Changing a nanobody against a replication protein A domain

A lone tryptophan sits in a helix of the target, among tyrosines, aliphatic side chains and positive charges. The target is a replication protein A C-terminal domain-containing protein from unclassified Candidatus Dadabacteria, possibly just one domain of it. The structures and outcomes here are computational predictions, and no effect on binding has been measured experimentally.

Target sequence: MDLLETYQKSVWVIRYLKKHQRGVASPGVNIDEIARAFRIKRADIYPAIDYLIKEGYVVRPDESNDGLIRLTYKALTTL

Starting nanobody: QVQLQESGGGLVQAGGSLRLSCAASGNPDDLLLLGWYRQAPGKEREFVAAIVLVDKTIYADSVKGRFTISRDNAKNTVYLQMNSLKPEDTAVYYCASLADGYWGQGTQVTVSS

A model of the two together, with the target as the first chain:
């Protein structure tokens, strides 16, 4: 495990979501799309997503589709 | 792409203090993961401290309790406050945007006995 890589991918996810999400009402961005954009496996992005959810910067907006994530209001106002 | 400029280095006596600055221009999101590294002559570059997102900080064991990393978002600047300096802290200090792998040119810190 490399915590620096988790933090690097966290920043990449934030940038991607800022660019492709349309505000706090967004239905979310698909994790597979994000992993493809970074050219990494889906499994390799999860530590960053879990960290960002724990810190309150990312949520899964749809309980029936856990492949979608979006930035929270906290992320949009503090990051 | 981000451009990083270190400043604040110099000569100081052991036990003294210095504050290094890392000013960034370009995309401010590139400051969301910023680290300080140092390299003494004949040694490998080593990690010193990092600031993650808003306020999560990480320190090398050798500097914990003596160094403090902080950010001033209004100035797009990250600081390294170095207290209780020792001769073994003598090095060129580099700031880096670790999300992108960009490095500053470095600032020399020399701690005399």
């Amino acid at each position: 495990m490399d915590l620096l890589e988790t933090y690097q991918k966290s920043v990449w996810v934030i940038r991607y979501l800022k660019k492709h999400q349309r505000g706090v009402a967004s239905p979310g961005v698909n994790i597979d799309e994000i992993a493809r954009a970074f050219r990494i496996k889906r499994a390799d992005i999860y530590p960053a997503i879990d960290y960002l959810i724990k810190e309150g910067y990312v949520v899964r907006p749809d309980e029936s589709n856990d492949g979608l994530i979006r930035l929270t209001y906290k992320a949009l106002t503090t990051l | 792409q981000v451009q990083l400029q270190e400043s604040g280095g110099g000569l100081v006596q052991a036990g003294g203090s210095l504050r290094l600055s890392c000013a960034a221009s370009g995309n401010p999101d590139d400051l969301l993961l910023l680290g300080w590294y140092r390299q003494a002559p004949g040694k490998e570059r080593e990690f010193v401290a990092a600031i993650v997102l808003v306020d999560k900080t990480i320190y090398a064991d050798s500097v914990k309790g003596r160094f403090t990393i902080s950010r001033d978002n209004a100035k797009n600047t990250v600081y390294l406050q170095m207290n209780s300096l020792k001769p073994e802290d003598t090095a060129v200090y580099y700031c880096a945007s670790l999300a992108d792998g960009y490095w500053g040119q470095g600032t020399q810190v020399t701690v005399s006995s």

Numbering runs sequentially along each chain, not by an antibody scheme. Changes are always in the nanobody, and each mutant is built on and compared with the running best, initially the starting design.

1. What happens when CDR1 receives D29E, L32N and L33G together? The mutant is expected to be a weaker binder. Position 29 loses its salt bridge to target K18, and the new asparagine and glycine only graze a surface where the leucines rested against target Y7, Q8 and V11. No single change can be blamed.

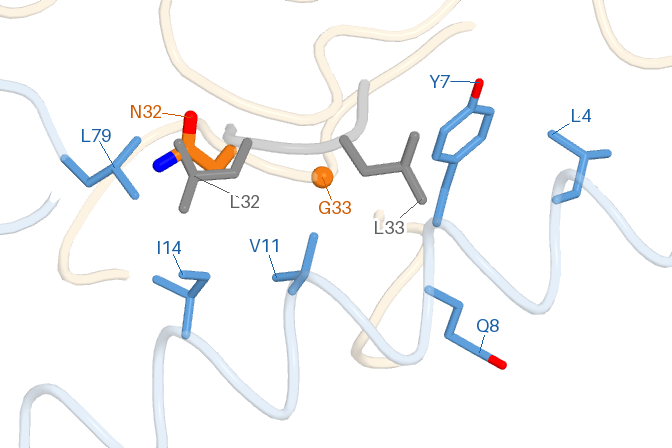
L33G and L32N near target Y7, Q8 and V11, with old side chains gray, new ones orange and target residues blue. The close-ups each come from a single predicted structure, whose polar contacts are dashed; the text counts only contacts that most of the models share.

2. What about reversing a CDR1 charge with D30K? This is predicted to strengthen binding, and it becomes the running best. The aspartate's salt bridge to target R15 goes, as does D29's to target K18. The lysine instead hydrogen-bonds to the backbone of target T78 and lies against L79, which apparently more than compensates.

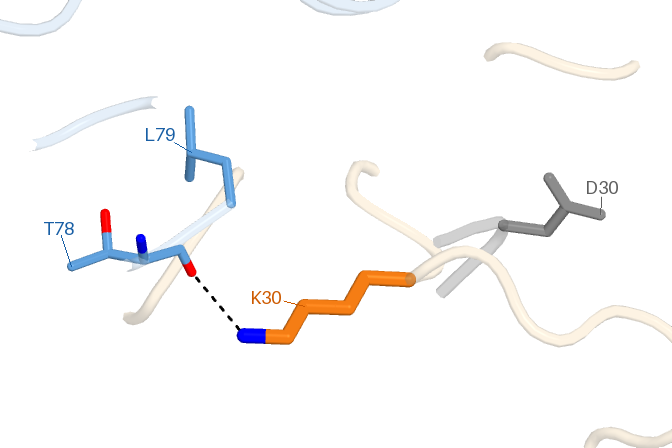
D30K beside target T78 and L79, with the old binder overlaid on the new pose.

3. Does K56R in CDR2 make a difference? Predicted binding is essentially unchanged, so the lysine stays. Arginine keeps the contact with target Y7 and adds hydrogen bonds to Y7 and Y51 and a salt bridge to E55. These additions leave the flat result unexplained.

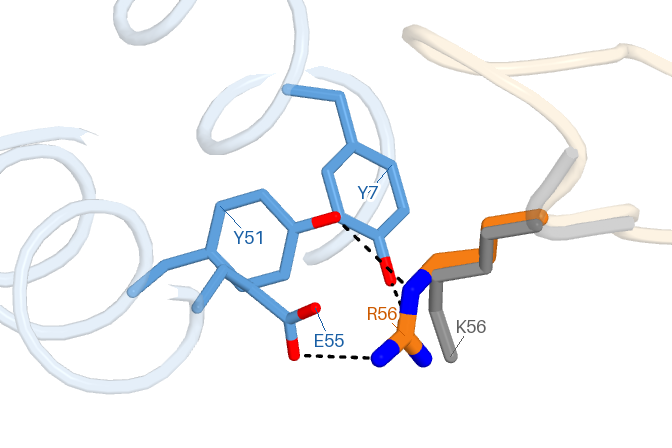
K56R with target Y7, Y51 and E55.

4. How does A50P in CDR2 fare? It is predicted to weaken binding greatly. The alanine only brushes target L4, and the mutant cannot be placed reliably on the target. Proline may distort the backbone supporting the loop.

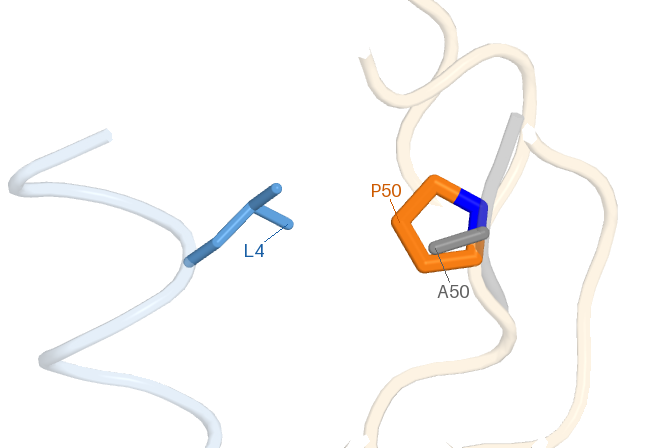
A50P near target L4.

5. What follows from K30T? We expect a weaker binder. Threonine gives up the lysine's hold on target T78 and L79, probably for lack of reach, and hardly meets R15. D29 regains its salt bridge to target K18, but that seems not to be enough.

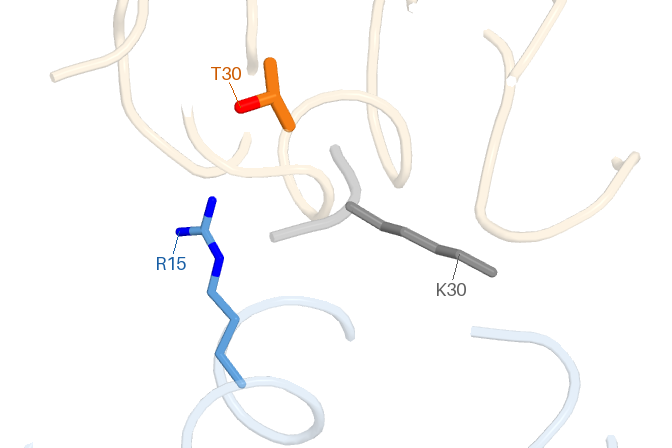
K30T near target R15, with the old binder overlaid on the new pose.

6. And D100G, in CDR3? This change is predicted to weaken binding. The aspartate forms a salt bridge with target R15, whereas glycine makes no lasting contact. Losing the charge pair is the likely cost, though CDR1 contacts also shift.

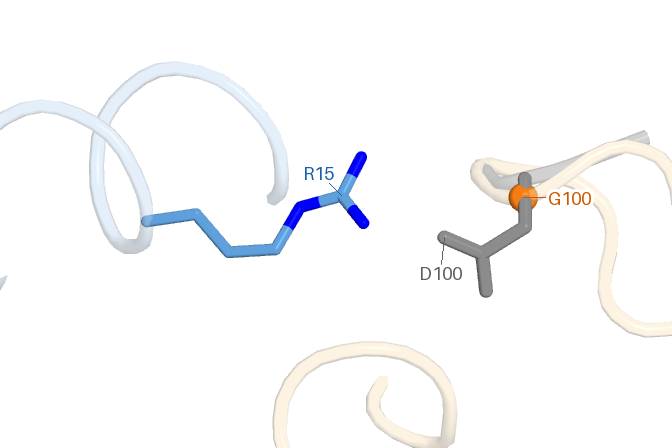
D100G near target R15.

7. What does A50E do? The mutant is expected to be a weaker binder. Glutamate merely skims target L4 and Y7, while binder K30 and L32 lose contact with target L79 and I14. An unpaired charge may sit poorly beside this nonpolar patch.

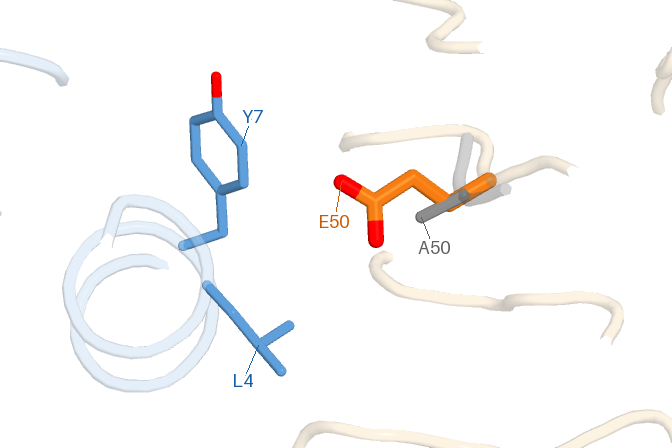
A50E near target L4 and Y7.

8. Suppose K30D, L33Y and K56R arrive together? The mutant is expected to be a much stronger binder, and all three changes carry forward. D30 trades target T78 and L79 for the R15 salt bridge, and R56 pairs with target E55. Y33 keeps the leucine's contacts with target Y7 and Q8, adds V11 and hydrogen-bonds to the L4 backbone. Given mutants 2 and 3, the tyrosine is a plausible source of the gain, but it is not isolated here.

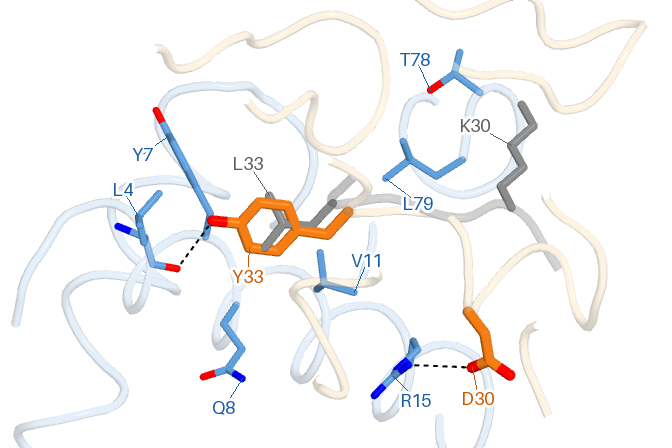
L33Y and K30D with target L4, Y7, Q8, V11, R15, T78 and L79.

9. How does another ring compare, in Y33H? It is predicted to weaken binding sharply. Histidine still meets target Y7, Q8 and V11, but the hydrogen bond to L4 disappears, along with binder A99's backbone bond to target Q8. A smaller, more polar ring may fill this spot poorly.

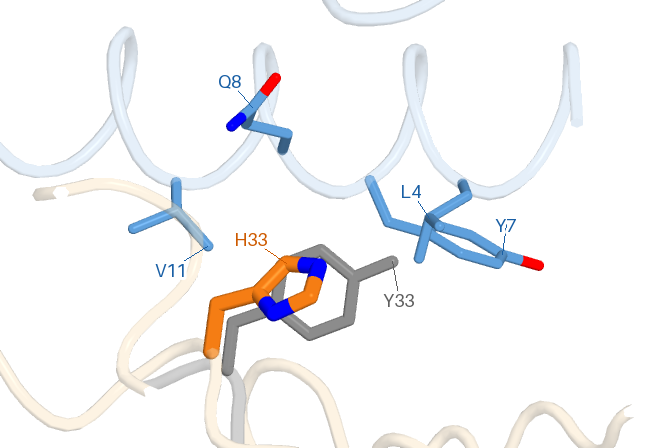
Y33H with target L4, Y7, Q8 and V11.

10. What of L32D, next door? Expect a much weaker binder. Leucine rests against target V11, while aspartate finds no stable partner, and neighboring D29 loses its hold on target R15 and K18. Nonpolar valine presumably offers a charge nothing in return for shedding water.

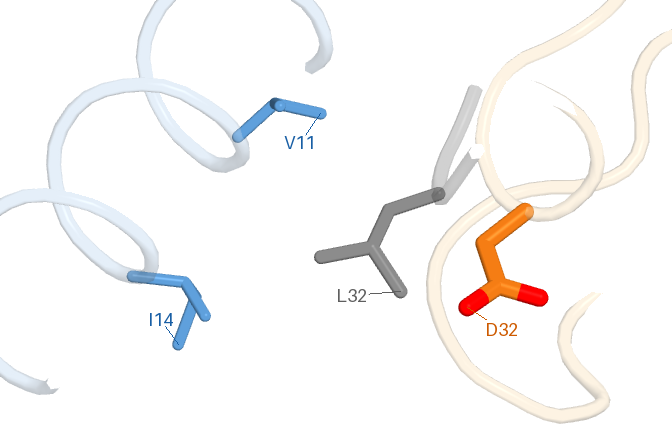
L32D near target V11 and I14.

11. Where do Y33F, R56K and L98R lead in combination? They are predicted to weaken binding substantially. F33 loses the tyrosine's links to target L4 and V11, and K56 lacks the salt bridge to target E55. In CDR3, R98 keeps the backbone bond to target Q8 and leans on L4, but A99's bond to Q8 goes. This mutant cannot apportion the cost.

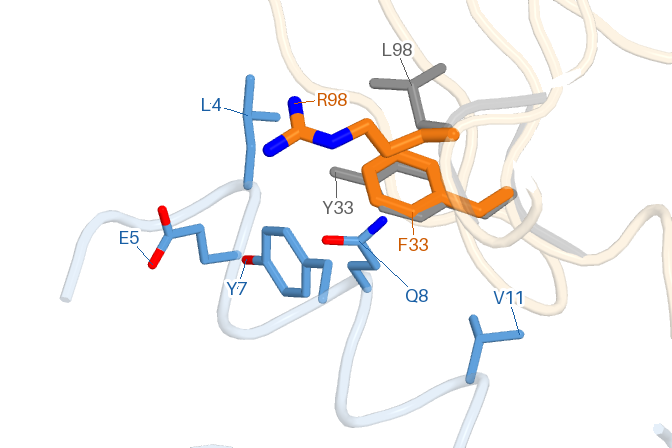
Y33F and L98R with target L4, Y7, Q8 and V11.

12. What about L98E by itself? The mutant is expected to be a far weaker binder. Position 98 exchanges its backbone bond to target Q8 for a salt bridge with R15, and binder Y33 loses its contacts with target L4 and Y7. The new charge pair may pull the loops out of position.

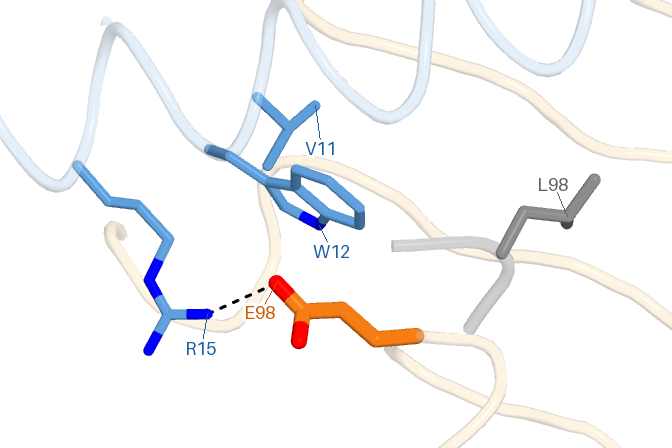
L98E with target V11, W12 and R15.

13. What comes of L53Y in CDR2? It is predicted to strengthen binding and joins the running best. Leucine touches target I14, Y57 and L79. Tyrosine leaves L79 but keeps the others, extends to target Y7, V11, L52 and E55, and both touches and hydrogen-bonds to S10. It appears to fill a hollow between helices while satisfying its hydroxyl.

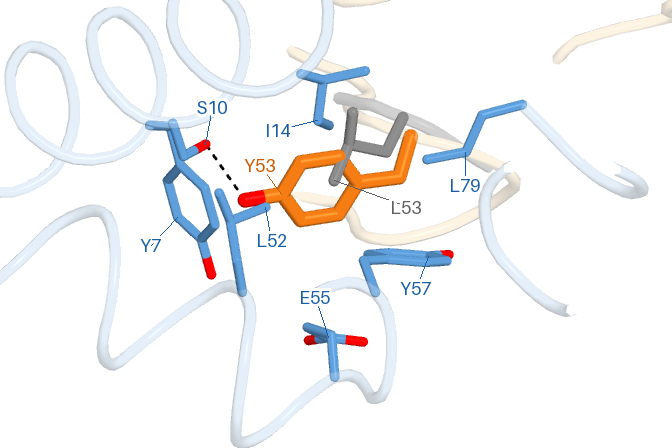
L53Y with target Y7, S10, I14, L52, E55 and Y57.

14. How does a flexible side chain compare, in Y53M? We expect a weaker binder. Methionine reaches much of the same hollow, plus target Y51 and L79, but loses Y7, V11, E55 and the hydrogen bond to S10. Ring shape, the hydroxyl or both may matter.

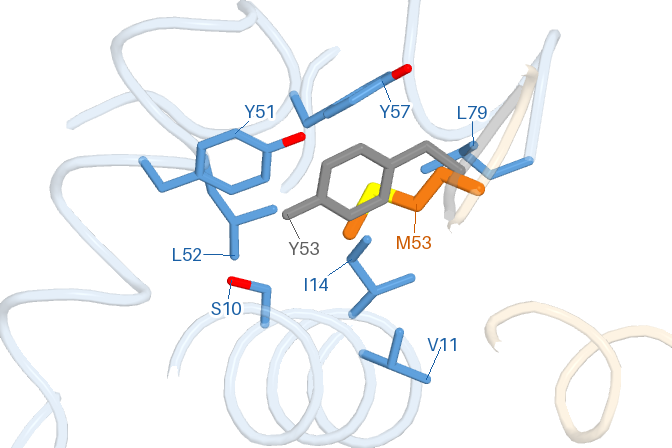
Y53M with target S10, I14, Y51, L52 and Y57.

15. And a branched one, in Y53V? This is predicted to weaken binding greatly. Valine touches only target Y57 and L79, leaving S10, I14 and L52 behind. Its larger penalty than methionine's suggests that reach counts here.

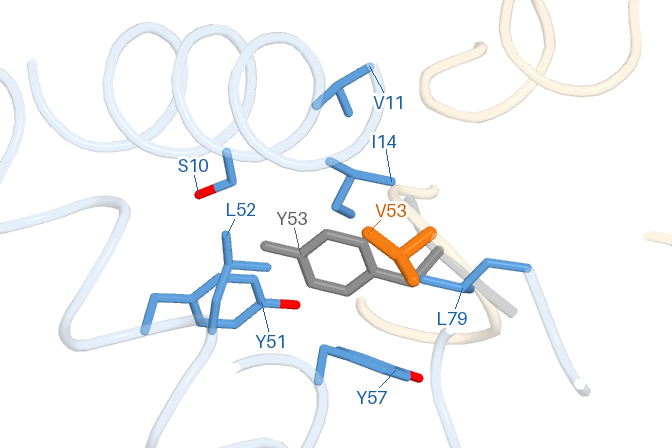
Y53V with target S10, I14, L52, Y57 and L79.

16. Back in CDR1, what is the effect of Y33S? The mutant is expected to be a much weaker binder. Serine loses target L4, Y7 and Q8 and scarcely reaches V11, and binder A99 again loses its bond to target Q8. A hydroxyl on so short a side chain apparently cannot replace the ring.

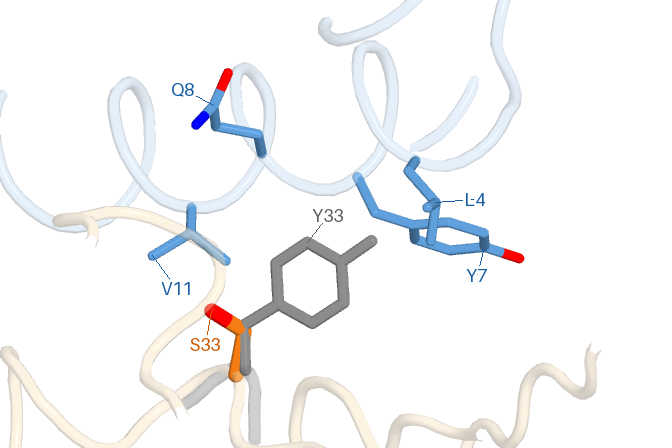
Y33S with target L4, Y7, Q8 and V11.

17. What about Y33F alone? Predicted binding stays about level, and tyrosine is retained. Phenylalanine loses the hydrogen bond to target L4 and the V11 contact, but still lies against Y7 and Q8. This suggests that a large, mostly nonpolar ring matters more than the hydroxyl. It also points toward the other changes in mutant 11, although that background differs.

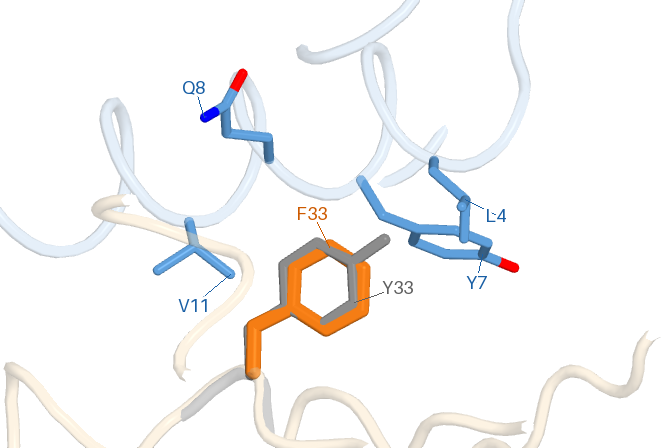
Y33F with target L4, Y7, Q8 and V11.

18. What does a ring do in CDR3, with D100F? It is predicted to weaken binding. Phenylalanine settles against target W12 and R15 but forfeits the salt bridge to R15. Taken with the glycine result, this suggests the position needs charge more than bulk.

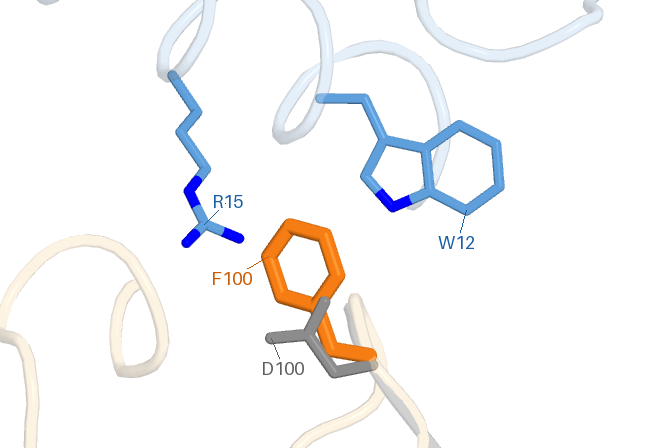
D100F with target W12 and R15.

The best design overall is mutant 13, which differs from the start by L33Y, L53Y and K56R. Its interface is modeled with confidence, and it is expected to be a much stronger binder than the starting nanobody.

Final nanobody: QVQLQESGGGLVQAGGSLRLSCAASGNPDDLLYLGWYRQAPGKEREFVAAIVYVDRTIYADSVKGRFTISRDNAKNTVYLQMNSLKPEDTAVYYCASLADGYWGQGTQVTVSS

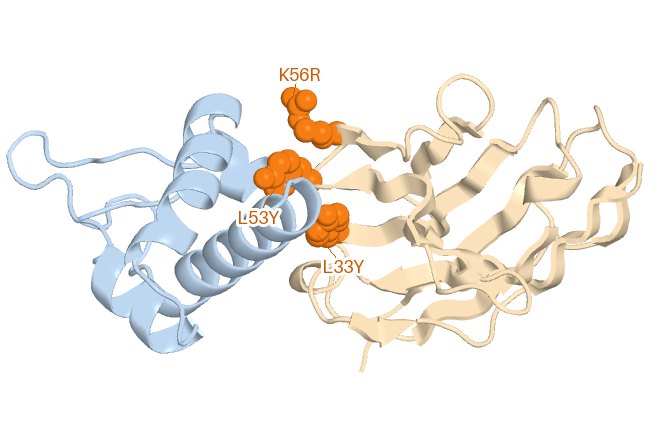
The final complex, with the target pale blue, the binder pale orange and side chains that differ from the start as orange spheres.

So what does this target want? The predictions favor two large rings on the binder: tyrosine or phenylalanine at 33, against target Y7 and Q8, and tyrosine at 53, reaching target S10, I14 and L52. They favor nonpolar L32 over target V11, and an acid at 100 facing target R15. Binder D29 and D30 also pair with target K18 and R15, though lysine at 30 is preferred in the starting background. Binder L98 and A99 supply backbone bonds to target Q8 and W12, while R56 pairs with target E55 without a clear benefit of its own.

The predictions disfavor small side chains at 33 or 53, histidine at 33, threonine at 30, proline at 50, and acids at 32, 50 or 98. A new salt bridge is no guarantee of improvement, especially when existing contacts are lost along the way.